# Designing a minibinder against a methyltransferase DNA-binding domain

The target is a bacterial protein of the 6-O-methylguanine DNA methyltransferase DNA-binding domain subfamily; the sequence may be one domain of a larger protein.

Target sequence: MQNEPDIDHRIWQVVALIPEGKVATYGDIAQQAGMPGAARRVGLALKRLPKETTIPWHRIINAQGRISFPKGSASKYTQQERLEAEGVRFKTNGTLEIKRYRAFQ

Starting binder, 67 residues: QFNFSKSGKFEVEIPSGVFTNDSKGDDDDVEFMFKVLEELEKQGFSKEESEEIIEEVDKQIDELKKQ

The predicted pose of the binder on its target:
Amino acid sequence: MQNEPDIDHRIWQVVALIPEGKVATYGDIAQQAGMPGAARRVGLALKRLPKETTIPWHRIINAQGRISFPKGSASKYTQQERLEAEGVRFKTNGTLEIKRYRAFQ
Amino acid sequence: QFNFSKSGKFEVEIPSGVFTNDSKGDDDDVEFMFKVLEELEKQGFSKEESEEIIEEVDKQIDELKKQ
């Protein structure tokens, strides 16, 4: 029986596989981690990452191509800035074209 | 929209429209949970307290989806 820390590490290992310039949805990560339908759990695991992490949490977006962090949060700004630095383009409406950048096909 | 108590009793009012049957799946859940976590930080809850509250919120979301 797996506990919460083991599940977090499984999710983090999947997230670590996203290449620079690519993205994945929360659902993609859940599926790759063997937990289809567990996008919410993926979100929780990301929030448990240490502040100094090298895990590329910024490469995870929702299924509409949007950043899930609230407007005005530091994490939303950081995520968009890092993705743009990796060559990911956001449209003026705040979405990115997932099909163009998706890591797990 | 969110009501939290320092006495260790937590009341979270989940908007009725957050968990509608649409084709987008769980994405609204993640955005909602991030909003809850941000609000907890603003109200001065500890990391440990916030984890307990968000686990209860997660459980309530699961229960609402069974209806």

The target's site combines helical residues (Y26, G27, A39, R40, G43, L44, K47 and R48) with loop residues (G37, A38, N62, A63, Q64, S68, F69, P70 and S73). The binder faces it with two helices.

All structures and binding outcomes here are computed, and none is measured in an experiment. Each mutant is made from, and compared with, the best design so far, called the reference. Positions in headings and substitutions belong to the binder.

## Mutant 1: F to H at position 34

In the starting design, F34 on the first helix lies against target Y26, G43, K47, S68 and F69. The substitution is annotated as strongly affinity-reducing in the prediction, and is discarded.

No reliable bound arrangement emerges. Histidine is smaller and more polar than phenylalanine, and probably fills this partly aromatic patch poorly.

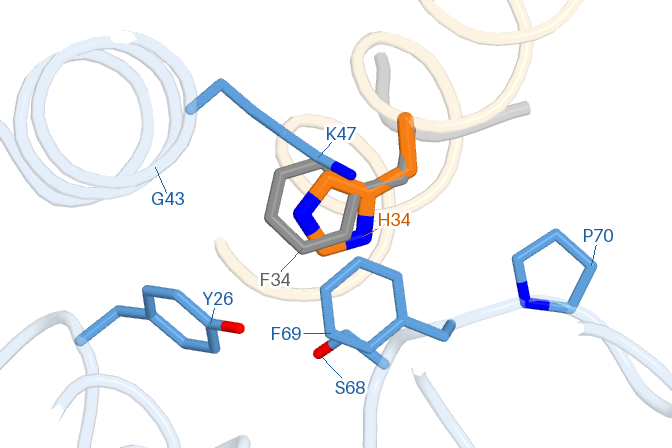
F to H at position 34, with the old side chain gray, the new one orange, and target Y26, G43, K47, S68, F69 and P70 blue. Throughout, dashed lines are the polar contacts of just the one model drawn; the text follows the consensus of the predictions, so the two can differ.

## Mutant 2: E to H at position 31, E to W at 51, I to M at 54, D to E at 62

Binder E31 grazes target S68. On the second helix, E51 grazes target R48, I54 rests on target L44, and D62 forms a salt bridge with target R40. In the model, this mutant seems to bind less strongly than the reference, which stands.

H31 hydrogen-bonds to the target's S68 backbone and W51 covers target L44 and R48, but M54 and E62 make no lasting contact. Binder D28 gains hydrogen bonds to the target loop while D27 loses its bond to target A63. The losses may outweigh the gains.

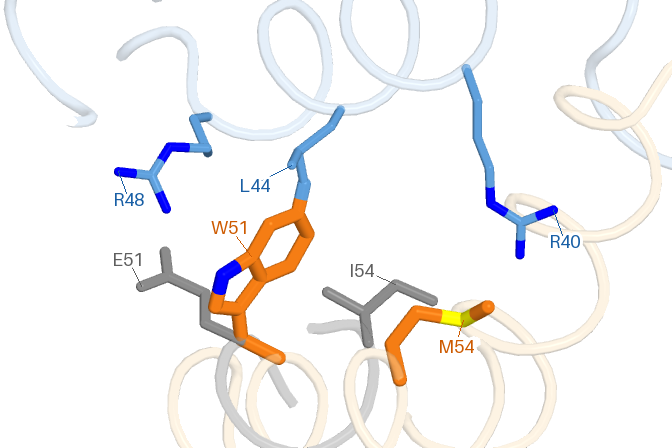
E to W at position 51 and I to M at 54, beside target R40, L44 and R48.

## Mutant 3: D to E at position 26, F to D at 34, K to G at 35

Binder D26 touches target A39, F34 occupies the patch around target Y26, and K35 leans on target P70. The computed verdict is reduced binding, so the reference stays.

E26 still meets target A39, and D34 forms a salt bridge with target K47, but binder positions 35 and 38 both release target P70. An ion pair probably cannot replace the ring's broad packing, and glycine may loosen the helix.

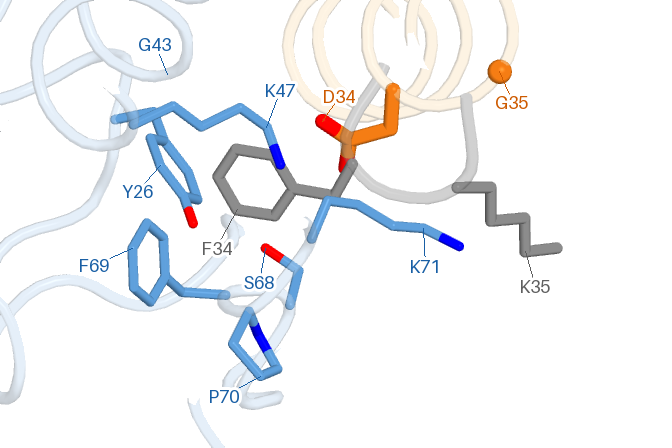
F to D at position 34 and K to G at 35, near target Y26, K47, F69 and P70.

## Mutant 4: E to K at position 31

Binder E31, on the first helix, only brushes target S68. The substitution is predicted to compromise affinity and is dropped.

K31 brushes the same residue, so direct contacts do not explain the result. Added positive charge may be unwelcome near this basic site.

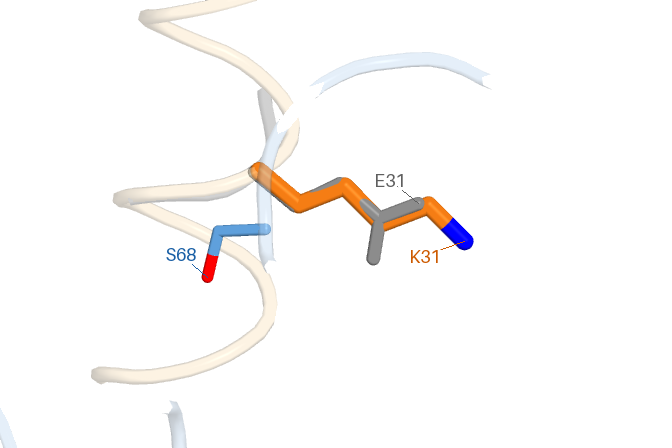
E to K at position 31, beside target S68.

## Mutant 5: D to P at position 27, F to L at 34, I to N at 54, D to N at 58

Binder D27 hydrogen-bonds to target A63 and Q64, F34 fills the aromatic patch, I54 meets target L44, and D58 pairs with target R40. The model expects binding to fall sharply, and the reference remains.

The mutant cannot be placed with confidence. Proline may distort the helix, while the other substitutions remove a ring, a nonpolar contact and a charge. Their effects cannot be separated.

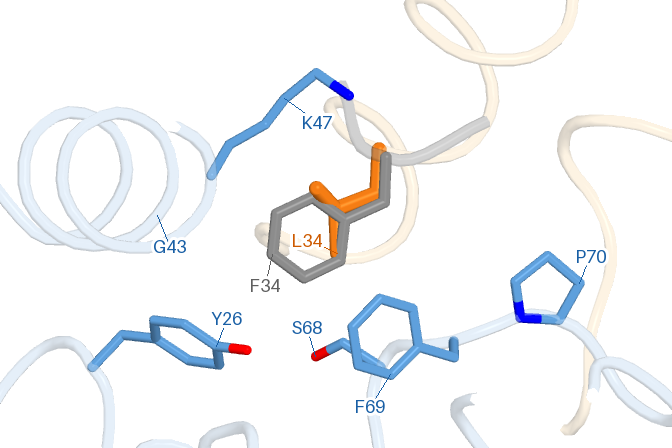
F to L at position 34, among target Y26, G43, K47 and F69.

## Mutant 6: D to Y at position 26, F to I at 34, I to V at 61

Binder D26 contacts target A39, F34 the aromatic patch, and I61 target R40. The model says these substitutions greatly weaken the interface, and none is kept.

The binding geometry is uncertain. Isoleucine is hydrophobic but lacks a flat ring, so shape may matter at position 34, although the accompanying changes could also be responsible.

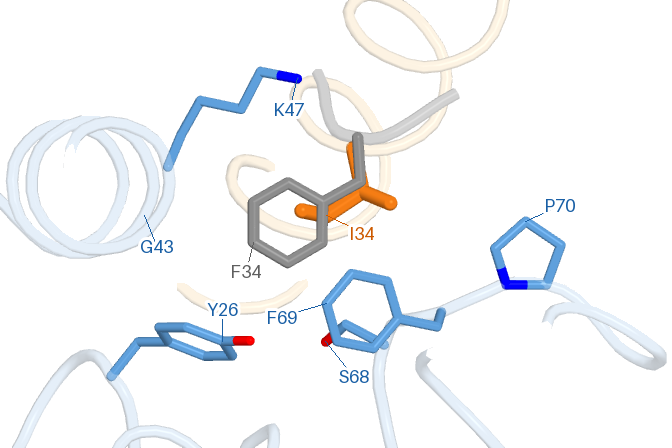
F to I at position 34, among target Y26, G43, K47 and F69.

## Mutant 7: D to E at position 27, D to R at 29, E to P at 51

Binder D27 holds the target loop from N62 to Q64, D29 forms a salt bridge with target R40, and E51 skims target R48. The prediction marks this set as strongly affinity-reducing, leaving the reference in place.

There is no dependable complex to inspect. Arginine at 29 would plausibly repel target R40, and proline could disrupt the second helix.

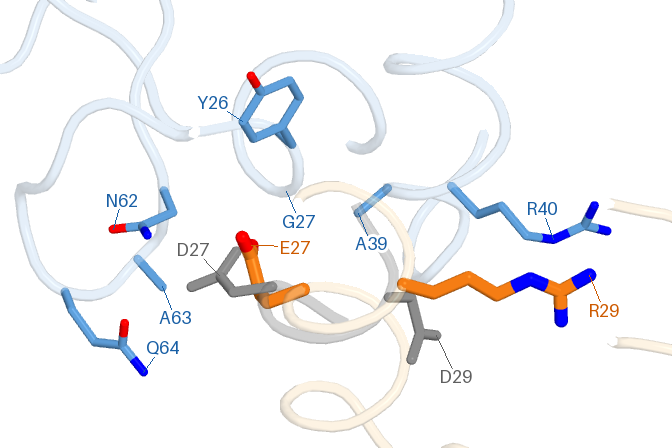
D to E at position 27 and D to R at 29, near target R40, N62, A63 and Q64.

## Mutant 8: K to L at position 24, K to R at 35, I to V at 61, K to N at 65

Binder K24 grazes target Q64, and K35 rests on target P70. Binder I61 lies against target R40, with the like-charged binder K65 nearby. As modelled, the mutant appears to bind far less strongly than the reference and is set aside.

No convincing placement is found, so the cause is unclear. Any relief of repulsion at position 65 is apparently insufficient to offset the rest.

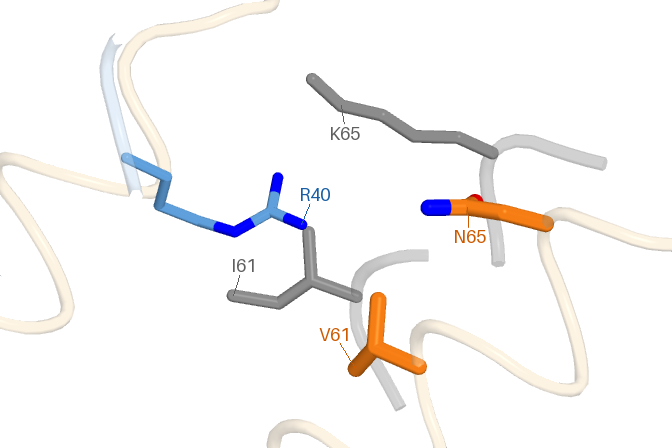
I to V at position 61 and K to N at 65, laid onto the reference pose beside target R40.

## Mutant 9: S to E at position 23, D to R at 28, E to D at 38

On the binder's first helix, S23 and D28 have no stable target contact, while E38 touches target P70. The predicted verdict is improved binding, and this mutant becomes the reference.

E23 now reaches target A63, D38 keeps the contact with target P70, and R28 stays free of the target. The added packing may help, as may a changed charge pattern along the helix, but no substitution is tested alone.

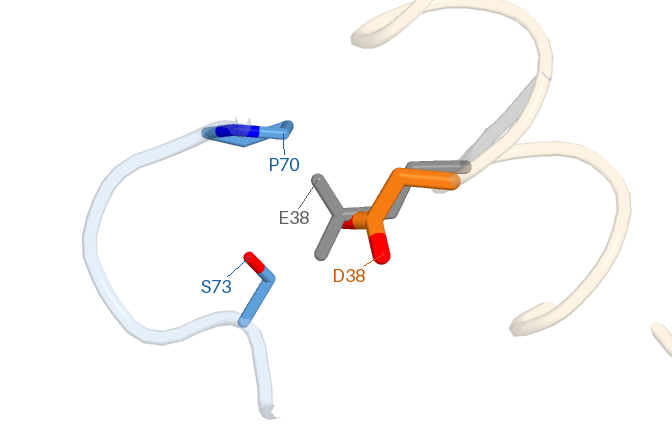
E to D at position 38, beside target P70 and S73.

## Mutant 10: E to M at position 23, K to M at 47, I to R at 61

Binder E23 touches target A63 and binder I61 touches target R40; the binder's own K47 has no steady partner on the target. These substitutions severely compromise predicted affinity and are rejected.

M23 and R61 lose their contacts, and M47 only skims target L44, K47 and R48. Salt bridges from binder D29 to target R40 and from binder E55 to target R48 disappear. Placing arginine near target R40 may disturb the acidic cluster around it.

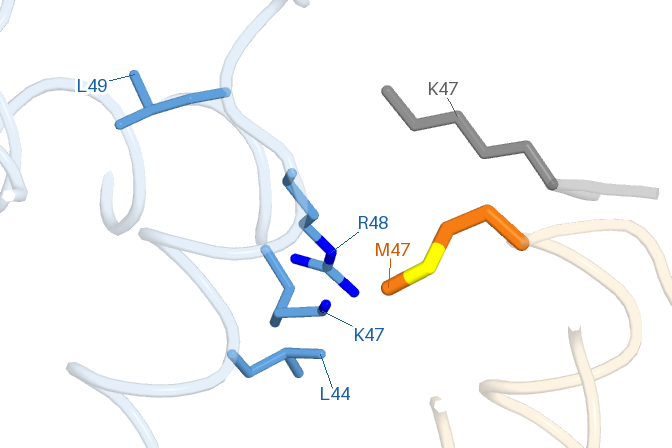
K to M at binder position 47, near target L44, K47 and R48.

## Mutant 11: E to K at position 23, D to N at 27, I to F at 61

Binder E23 and D27 engage the loop around target A63, and I61 flanks target R40. Binding is expected to fall steeply, so the reference is unchanged.

The model settles on no trustworthy arrangement. Losing two acids and adding a lysine probably suits the basic site poorly, and the bulkier F61 may contribute.

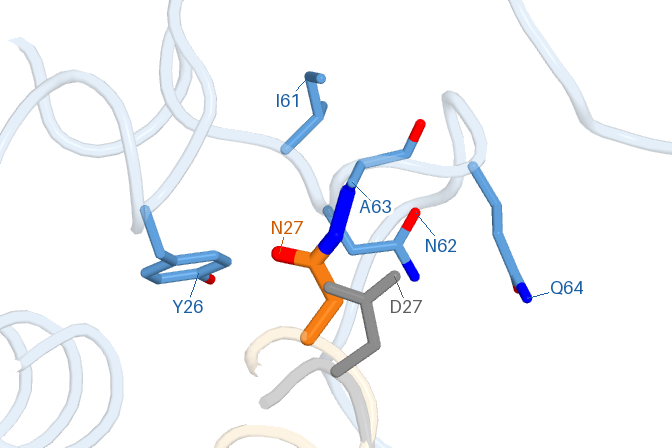
D to N at position 27, near target Y26, N62, A63 and Q64.

## Mutant 12: D to Q at position 27

Binder D27 nestles against target N62 and A63 and hydrogen-bonds to the backbone of target A63 and Q64. According to the model, the substitution weakens the interface; aspartate stays.

Q27 touches target N62 and Q64 and bonds to the latter, but the backbone bonds are gone, as are more distant contacts with target P70 and R48. A short side chain seems better matched to this loop's backbone.

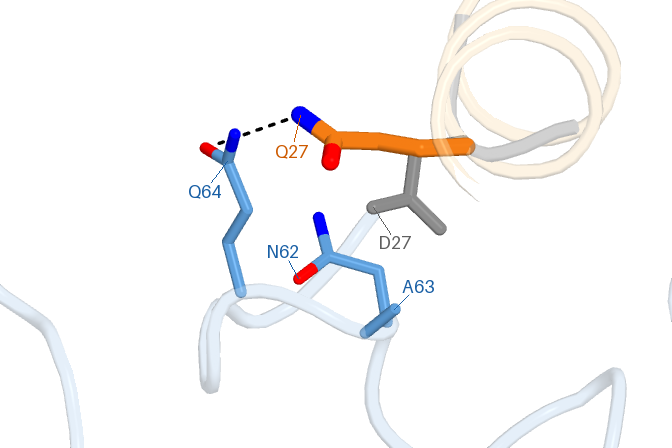
D to Q at position 27, beside target N62, A63 and Q64.

## Mutant 13: V to N at position 30

Binder V30 sits against the ring of target Y26. The computed annotation is affinity-reducing, and valine is retained.

N30 trades that packing for a hydrogen bond to the target's A39 backbone. The bond probably repays neither the lost nonpolar contact nor the cost of stripping water from an amide.

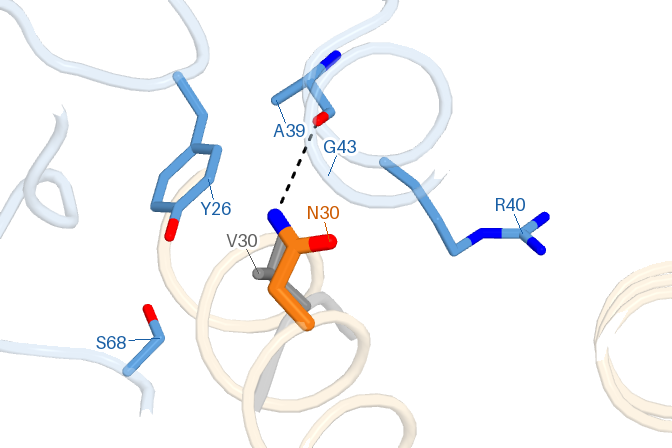
V to N at position 30, near target Y26, A39 and R40.

## Mutant 14: D to L at position 26, M to Q at 33, I to L at 61, K to Y at 65

Binder D26 meets target A39, while binder M33, I61 and K65 surround target R40. The prediction suggests weaker binding than for the reference, which is kept.

L26 leaves the target. Q33 and L61 still lie against target R40, joined by binder V30, and Y65 grazes it. Lost contact at 26 or greater polarity at 33 may be the cost; again, removing the lysine at 65 does not rescue the combination.

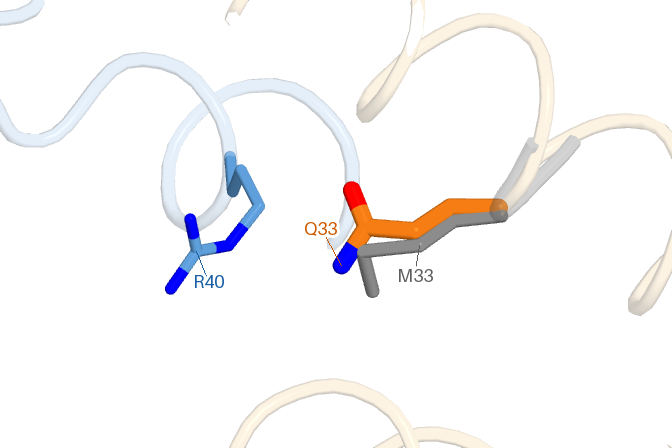
M to Q at position 33, beside target R40.

## Mutant 15: D to Q at position 26

Binder D26, early in the first helix, touches target A39. The model's verdict is improved binding, making this mutant the reference.

Q26 spans target G37 and A39, and binder V30 also reaches A39, although binder K35 and E55 lose their contacts with target P70 and R48. A longer, neutral, polar side chain plausibly suits these small residues and their exposed backbone.

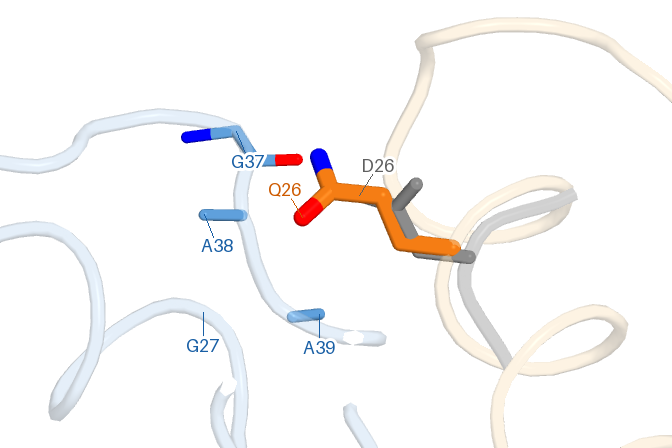
D to Q at position 26, near target G27, G37, A38 and A39.

## Mutant 16: G to A at position 8, I to F at 14, V to E at 18, M to I at 33

Binder G8, I14 and V18 are loop residues without lasting target contacts; M33 rests on target R40. Together the substitutions boost predicted affinity, and all pass into the new reference.

I33 contacts both R40 and L44 of the target, while the altered loop residues remain unengaged. Binder N21 and Q26 gain hydrogen bonds to the backbone of target G37 and A39, respectively, and binder E31 bonds to target N62. Binder D27 loses its bond to the target's Q64 backbone. Isoleucine may fit more snugly, but the loop changes could also help indirectly.

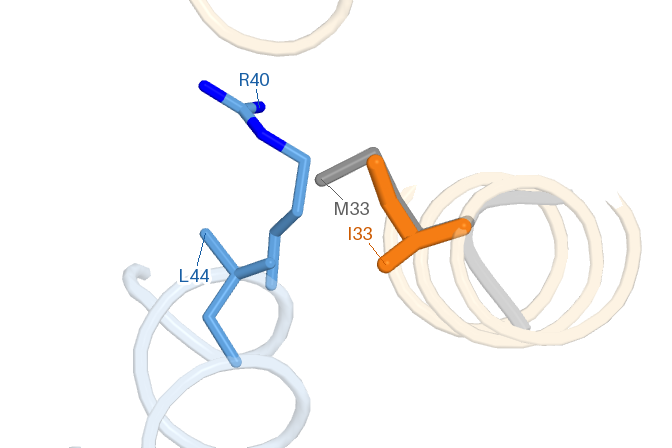
M to I at position 33, beside target R40 and L44.

## Mutant 17: D to N at position 27, K to R at 35, I to A at 54, I to F at 61

Binder D27 bonds to the target's A63 backbone, K35 skims target P70, and I54 and I61 rest on target L44 and R40. The model expects a large fall in binding, so the reference stands.

N27 and F61 preserve their predecessors' contacts, R35 has none, and A54 scarcely reaches target L44. Binder I33 also loses that leucine, and binder Q26 its hydrogen bond. Uncovering target L44 and removing a negative charge may both contribute.

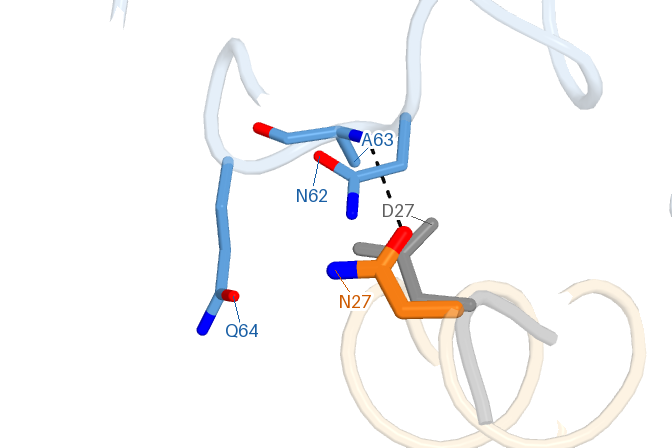
D to N at position 27, beside target N62, A63 and Q64.

## Mutant 18: I to L at position 54, D to F at 58, K to R at 65

Binder I54 and D58 both touch target L44. D58 also pairs with target R40, which lies near binder K65. The model reports a weakened interface, and the substitutions are dropped.

L54 only brushes target L44, F58 replaces the salt bridge with packing against target R40, and R65 keeps a like charge beside it. Contacts from binder N21, D27 and V30 are also lost. Poorer charge pairing and looser packing are likely causes.

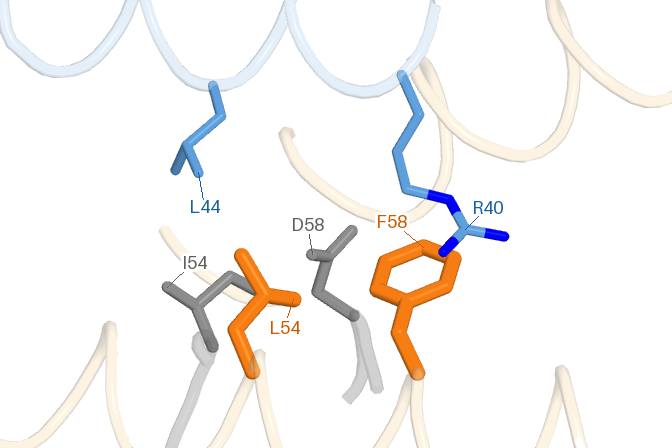
D to F at position 58 and I to L at 54, beside target R40 and L44.

## The resulting design

Mutant 16 is the best design overall, carrying its own substitutions and those of mutants 9 and 15. Its predicted binding is far better than that of the starting design, and its interface is modelled with confidence.

Final sequence: QFNFSKSAKFEVEFPSGEFTNDEKGQDRDVEFIFKVLDELEKQGFSKEESEEIIEEVDKQIDELKKQ

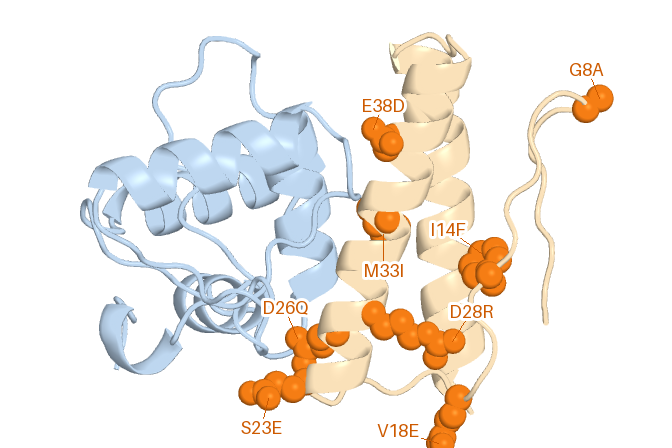
The final complex, with the target pale blue, the binder pale orange, and side chains that differ from the start as orange spheres.

## What this target wants from a binder

The predictions favor a nonpolar center on the binder's first helix: phenylalanine at 34 against target Y26, G43 and F69, and valine at 30 against target Y26. Beside it they favor polar residues matched to the target's backbone, with a short aspartate at 27 for target A63 and a longer glutamine at 26 for target G37 and A39. Single substitutions support each of these preferences.

Evidence from combined substitutions is less direct. The favored design surrounds target R40 with aspartates at 29, 58 and 62, and covers target R40 and L44 with isoleucines at 33, 54 and 61. Glutamates at 23 and 51 extend the interface to target A63 and R48.

The predictions disfavor polar replacements at 30 or 34, glutamine at 27 and lysine at 31. They also disfavor combinations that remove acids near target R40, add arginine beside it, or uncover target L44. A new hydrogen bond or salt bridge is a poor trade in these models when it costs the central nonpolar packing.